Target, a PITH domain-containing protein from Agaricomycetes (possibly a single domain of it): MSTIHEGDKSLLEHLDIRQINCLNESEDHPLISILSSKSKNTGGSYLLSDADEQLLLNIPFNQTIKIRSLVIQSSNPAQAPKLVKIFINRPALGFEDVEDADESAAAQIIELTEEDTTNGNPLVLRFVRFQTVNSLHIFVSSNQGGEDETRIDAIDVLGVPIESV

Starting design, an 81-residue minibinder: RRFSLFASERERELRRRIQALYKEIKRALNKELRGTEEARRKRDEFAAAAEESRGDAELRIRLYERLVRDLAAAVEERRRQ

Predicted starting complex, target first:
């Protein structure tokens, strides 16, 4: 149906791979391992947090995009993300900038369900806030089971690219 | 607030140092000293250091470096048991 933006597609082909990074990732299970193919990960790689359950993903794109929805998927329901804060166009964020952020600072704050992360349900975003994205930043504050570590197996970013003019 | 694509190299270096120290503190608190009274007390000190140093990266580095030293000493003391 045209009102649901049937022209949306995965924007992972527009990732700027060289600039992708993640704070608190495990050395053996980094964010790049699930994004380097520029397509939704279907392999056995996964992102795992290291010192605690929190992650700050920095996902830049090599062109401006509009984002309508995100997919955040985990194969371990207890380690799956729960409270997530989403920022755009802020490549210099650290944990101390995001831990206490509310909706005046974050573009969106979402509490995920186990179903969202198990099934990879598209997380519908507040579209007006995601019209001109050059970089996407995802802070995972907590996980579903209160586990010491958080695991993410796949991420997808759905929407449309913007012509530069 | 000034998180732009054009942050100076100095600012990026300070941020990287802060995040490295942050991770060391969290590892000590959440893994090496998990469940200890020292960890509970040091969590409060860590939160206070973050608040005291808001907007001052060099002060934050100094406070976090102190916490890292204190935590390393506590880890060493626990190993002697």

The site on the target is rich in acidic residues, including Asp50, Asp52, Glu96, Glu99, Asp148 and Glu149, with nonpolar surface at Leu23, Ala92 and Phe95. The binder meets it mainly with helix 1, helped by the following loop and helix 3. All structures and outcomes here come from model predictions, not from experiments. Each mutant is built on and compared with the reference, the best design so far.

## Mutant 1: Q19L and R34P

Swap in Q19L and R34P and the binder is predicted to end up much weaker. In the reference, binder Gln19 on helix 1 lies against target Leu23 and hydrogen-bonds to Glu96, while binder Arg34 in the loop forms a salt bridge with target Asp148. Neither replacement can make those polar bonds, and the mutant cannot be placed reliably on the target. The pair does not reveal which edit matters more.

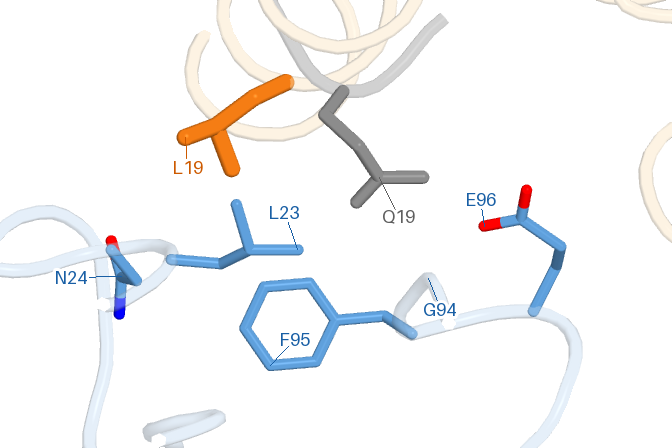
Q19L near target Leu23, Phe95 and Glu96, with the old side chain gray, the new one orange and target residues blue. Throughout, dashed lines are the polar contacts of just the one model drawn; the description keeps to bonds found in a majority of the models.

## Mutant 2: I18V

Binding-wise, the I18V variant is predicted to be greatly improved. Both side chains at this helix 1 position only graze target Glu96, so their own contacts do not explain the gain. The pose shifts, however, bringing binder Tyr22 against Glu96 and letting binder Tyr64 hydrogen-bond to it. The smaller valine may allow the binder to settle more closely. This mutant becomes the reference.

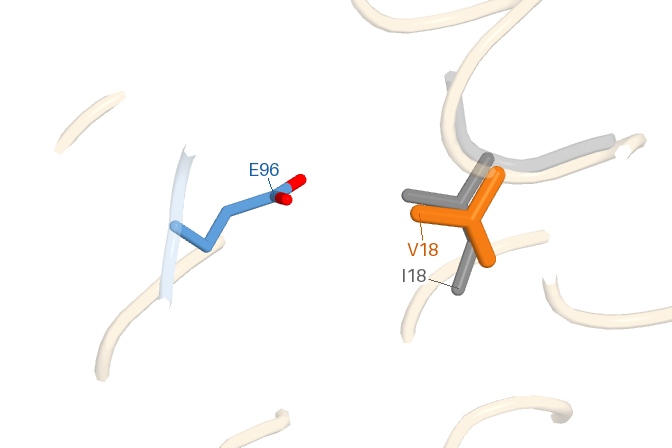
I18V beside target Glu96.

## Mutant 3: Y22N and R60H

Together, Y22N and R60H probably impair binding severely. Binder Tyr22 on helix 1 rests against target Phe95 and Glu96 and hydrogen-bonds to Glu99, and binder Arg60 on helix 3 also leans on Glu96. Both replacements are shorter and may fall short of this patch, though their effects cannot be separated. No dependable pose emerges.

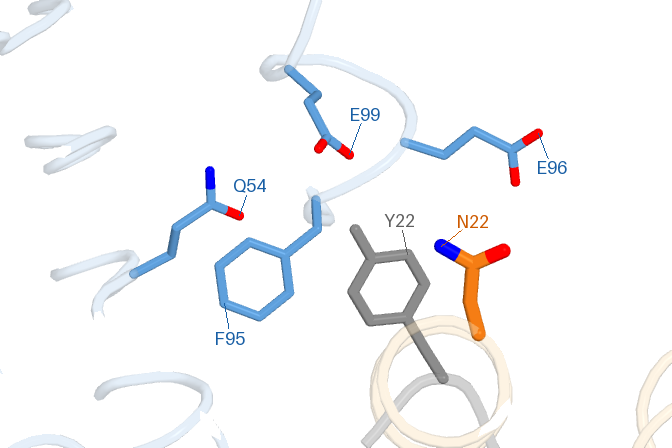
Y22N near target Phe95, Glu96 and Glu99.

## Mutant 4: Y22R

With Y22R, the binder is expected to hold the target far more loosely than the reference does. Arginine might seem suited to target Glu96 and Glu99, but the model finds no convincing placement. Positive charge apparently cannot replace a ring that covers target Phe95 while directing a hydroxyl to Glu99.

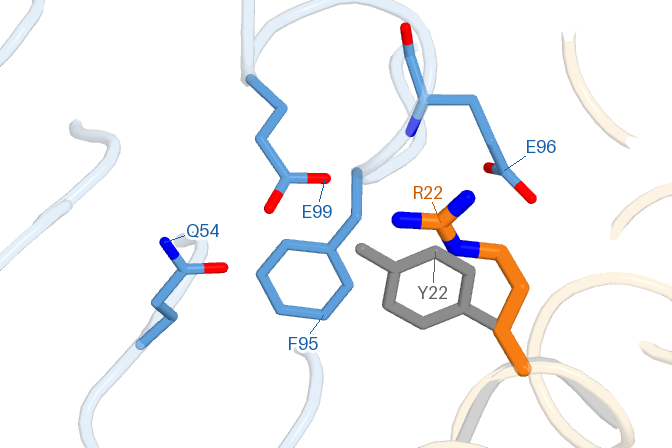
Y22R laid onto the reference pose, near target Phe95, Glu96 and Glu99.

## Mutant 5: R15K and Q19W

Swap in R15K and Q19W and predicted binding ends up much weaker. On helix 1, binder Lys15 loses the contact arginine makes with target Ala92. Binder Trp19 reaches target Phe95 but gives up glutamine's contacts with Leu23 and Gly94 and its hydrogen bond to Glu96. As the pose shifts, binder Lys26 gains contact with target Asp52, but binder Tyr22 slips off target Glu96 and binder Lys23 loses its bond to the target Glu25 backbone. Either edit could be responsible.

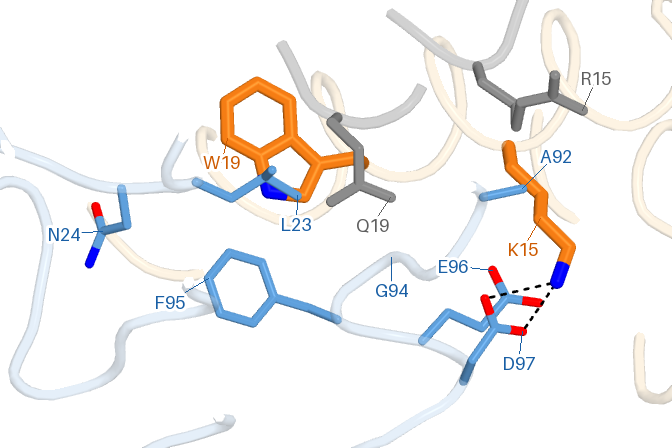
R15K and Q19W near target Leu23, Ala92, Phe95 and Glu96.

## Mutant 6: K31Y

In modelled binding, the K31Y variant is badly impaired. Binder Lys31, late in helix 1, hydrogen-bonds to the target Asp50 backbone, touches Ala51 and forms a salt bridge with Glu149. With tyrosine, the pose is uncertain. A rigid, neutral ring likely suits these acidic loops less well than a flexible cation.

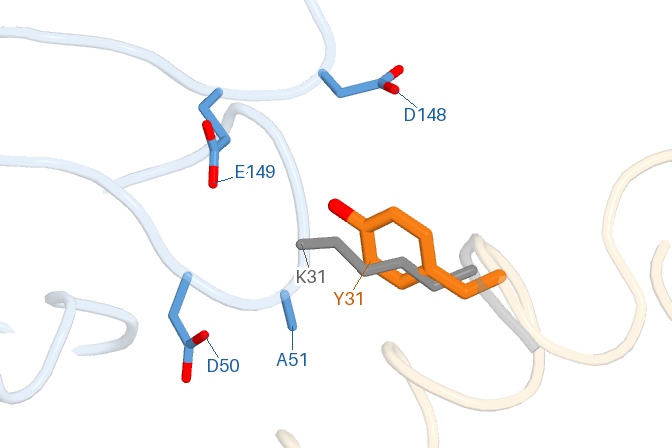
K31Y near target Asp50, Ala51, Asp148 and Glu149.

## Mutant 7: V18R

V18R probably impairs binding by a wide margin. Where binder Val18 only brushes target Glu96, arginine forms a salt bridge with it, so the contacts do not account for the loss. Since valine also outperforms isoleucine, this position may simply favor a small side chain.

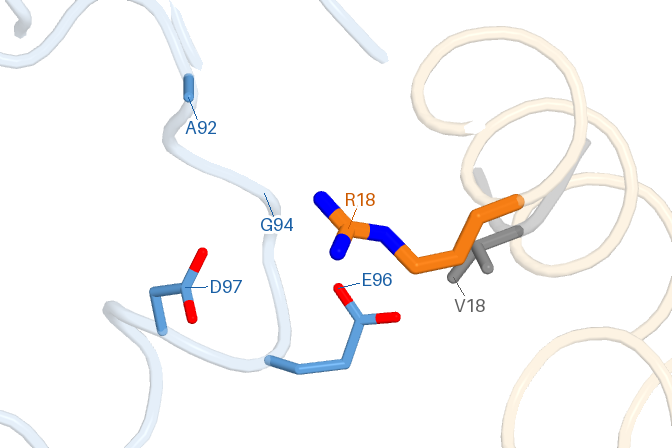
V18R near target Gly94, Glu96 and Asp97.

## Mutant 8: K23R and R60K

The mutant carrying K23R and R60K is predicted to be a far looser binder than the reference. Binder Arg23 on helix 1 keeps lysine's bonds to target Asp50 and the Glu25 backbone and adds a salt bridge to Glu27, while binder Lys60 pairs with target Glu96. The pose shifts, making fresh contacts with target Asn21, Cys22 and Asn134 but breaking those of binder Arg15 with target Ala92, binder Tyr22 with target Glu96 and binder Lys31 with target Glu149. These losses may outweigh the gains, though neither edit can be singled out.

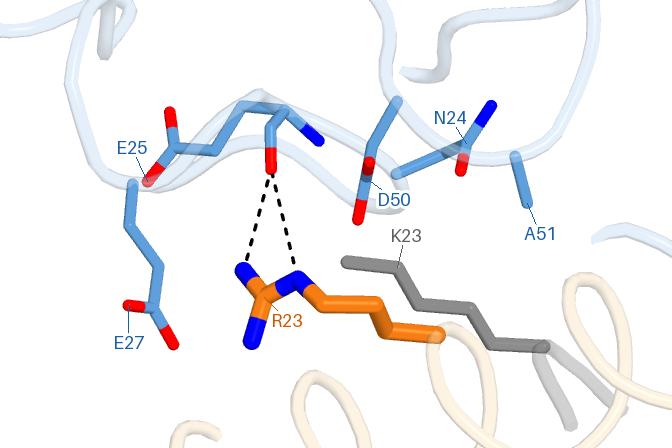
K23R near target Glu25, Glu27 and Asp50.

## Mutant 9: N30L

Swap in N30L and the binder is expected to end up much weaker. Binder Asn30 on helix 1 sits against target Asp52 and hydrogen-bonds to it. Leucine is similar in size but has no side-chain donor for the carboxylate, which may be why the mutant lacks a trustworthy pose.

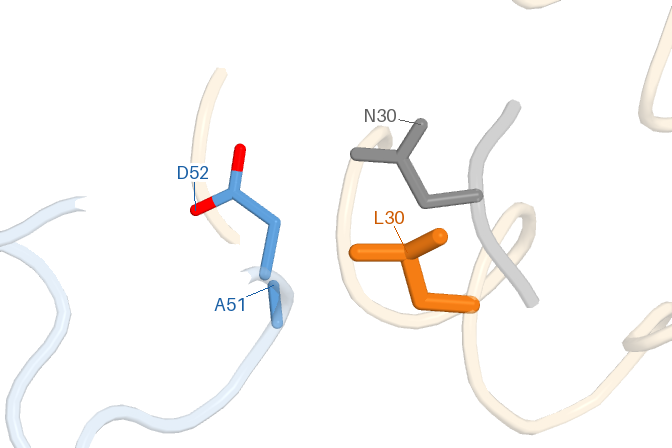
N30L near target Ala51 and Asp52.

## Mutant 10: Q19L

Binding-wise, the Q19L variant is predicted to be heavily impaired. Binder Gln19 touches target Leu23 and Gly94 and hydrogen-bonds to Glu96, whereas the leucine mutant has no settled placement. This edit is damaging even without R34P, suggesting that the position needs a polar tip despite its nonpolar neighbor.

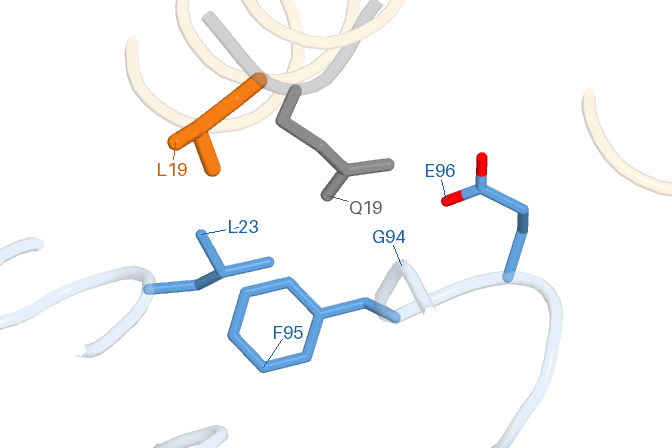
Q19L near target Leu23, Gly94 and Glu96.

## Mutant 11: R34I

R34I probably weakens binding greatly. The salt bridge from binder Arg34 to target Asp148 disappears, isoleucine makes no lasting contact, and the binder adopts a different pose. The loop arginine seems to anchor this end of the interface.

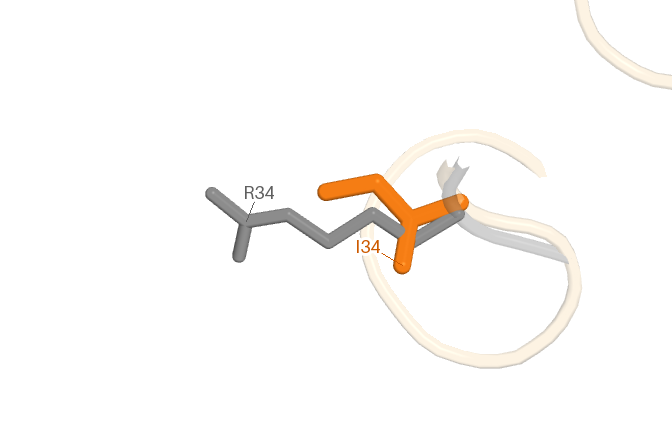
R34I with the old binder laid onto the new pose, where no target residue is close enough to be drawn.

## Mutant 12: Y22T

With Y22T, the model gives a far looser binder than the reference, and no reliable pose. Threonine keeps a hydroxyl but is probably too short to reach target Glu99 or cover Phe95 and Glu96. Along with the arginine result, this points to a need for tyrosine's shape as well as its polarity.

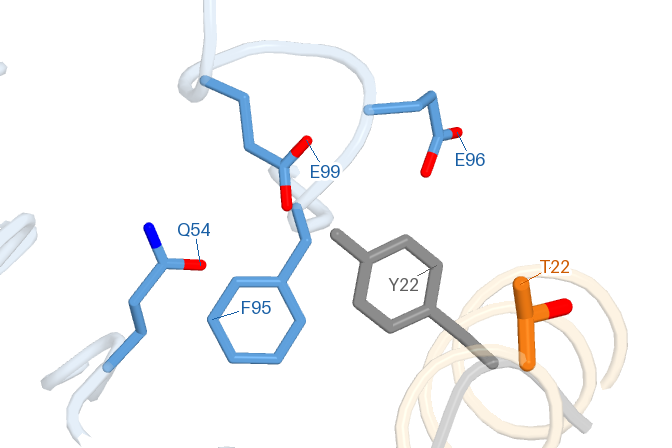
Y22T near target Phe95, Glu96 and Glu99.

## Mutant 13: R15H and K31R

Swap in R15H and K31R and the binder is predicted to end up stronger. Binder His15 keeps the contact with target Ala92, extends it to Leu23 and Leu93, and hydrogen-bonds to the Leu93 backbone. Binder Arg31 trades lysine's bonds to target Asp50 and Glu149 for hydrogen bonds to the backbones of Ala51 and Asp148, and rests against the latter. The pose shifts, and the binder's N-terminal loop engages: the backbones of Phe3 and Leu5 bond to target Gln19, and Phe3 meets target Asn134. The gain belongs to the pair, and both edits enter the reference.

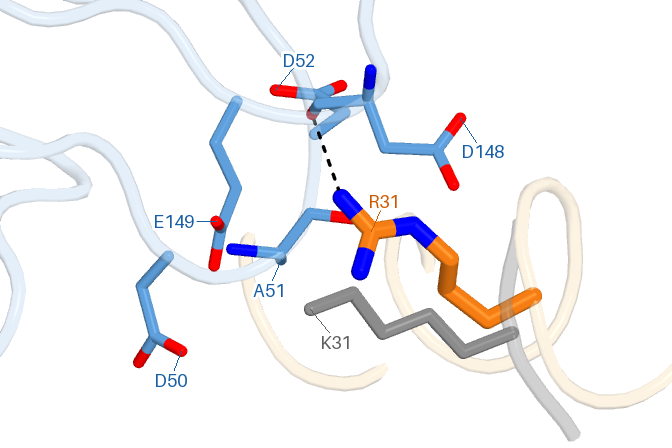
K31R near target Asp50, Ala51, Asp148 and Glu149.

## Mutant 14: R16F

In predicted binding, the R16F variant is improved. Binder Arg16 on helix 1 has no consistent contact, while phenylalanine lies against target Asn21 and Leu23. Binder His15 gives up its contact with that leucine and its bond to the target Leu93 backbone, but covering the strand surface with a ring appears to be worth more. This mutant is the new reference.

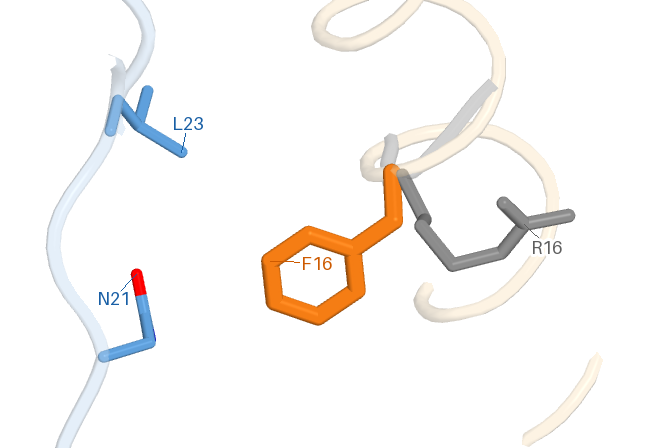
R16F near target Asn21 and Leu23.

## Mutant 15: H15S

H15S probably impairs binding. Binder His15 nestles against target Ala92 and Leu93, and serine keeps neither contact. It is likely too small to reach this nonpolar stretch of loop.

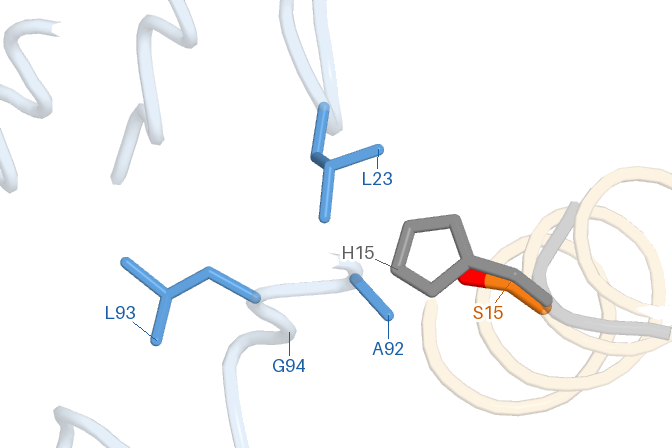
H15S near target Leu23, Ala92 and Leu93.

## Mutant 16: N30D

The N30D mutant is expected to bind more loosely than the reference. The hydrogen bond from binder Asn30 to target Asp52 gives way to like charges in close proximity. A new bond from binder Gln19 to the target Phe95 backbone does not appear to compensate. As with leucine, the missing donor is a plausible cause, here joined by repulsion.

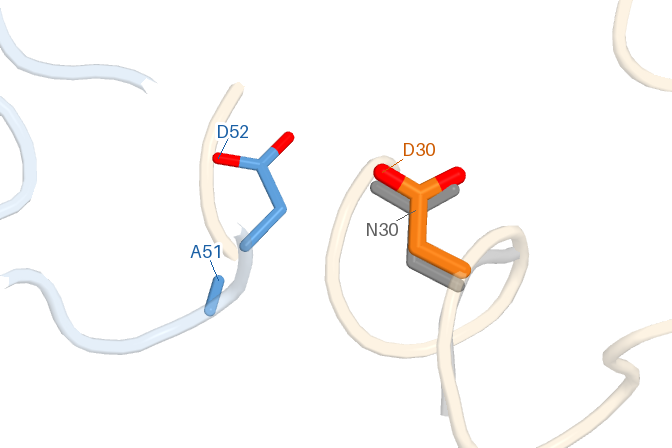
N30D near target Ala51 and Asp52.

## Mutant 17: R27W

Swap in R27W and the binder is predicted to bind about as well as the reference. Binder Arg27 on helix 1 forms a salt bridge with target Asp50, whereas tryptophan lies across Asp50 and Ala51. Binder Asn30 loses its close fit against target Asp52, and binder Arg31 its bond to the target Asp148 backbone. Gains and losses seem to cancel, and the edit is not kept.

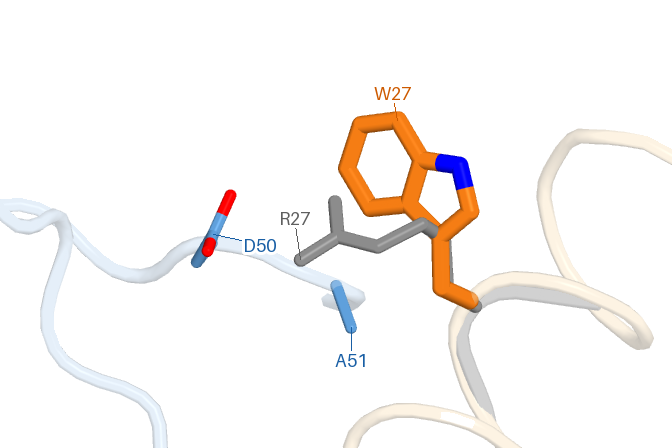
R27W near target Asp50 and Ala51.

## What the target wants

The best design is mutant 14, which carries R15H, R16F, I18V and K31R. Its interface is modelled with confidence, and its predicted binding is far better than that of the start.

Final sequence: RRFSLFASERERELHFRVQALYKEIKRALNRELRGTEEARRKRDEFAAAAEESRGDAELRIRLYERLVRDLAAAVEERRRQ

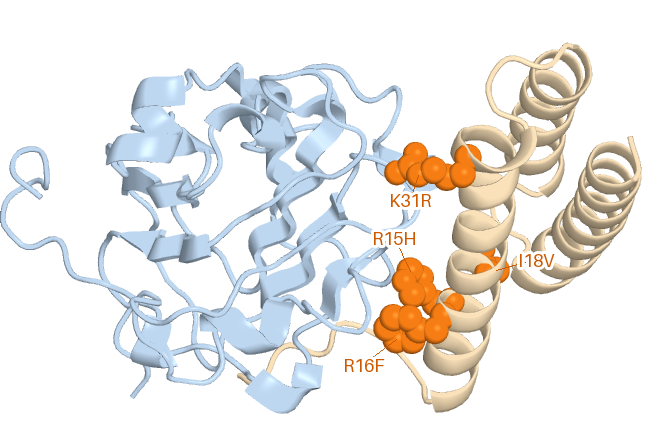
The final complex, with the target pale blue, the binder pale orange and side chains that differ from the start as orange spheres.

The predictions favor a helix 1 that offers rings to the target's nonpolar patches: Phe16 for target Asn21 and Leu23, His15 for target Ala92 and Leu93, and Tyr22 for target Phe95, Glu96 and Glu99. Binder position 18 does best with a small valine. Binder Phe3, Leu5 and Phe6 extend the interface across target Gln19, Pro60, Ala92 and Asn134, though none is tested by an edit.

For the acidic parts of the site, the predictions favor donors and cations: binder Gln19 for target Glu96, binder Asn30 for target Asp52, and binder Arg31 and Arg34 around target Asp148. Binder Lys23 and Arg60 engage target Asp50 and Glu96, but are only edited in pairs, so their individual importance is unclear. Binder position 27 accepts either arginine or tryptophan.

The predictions argue against nonpolar replacements at binder positions 19, 30 and 34, tyrosine at 31, serine at 15, a negative charge beside target Asp52, and replacing Tyr22. An acidic target does not reward arginine everywhere: at binder positions 18 and 22 it is predicted to weaken binding sharply.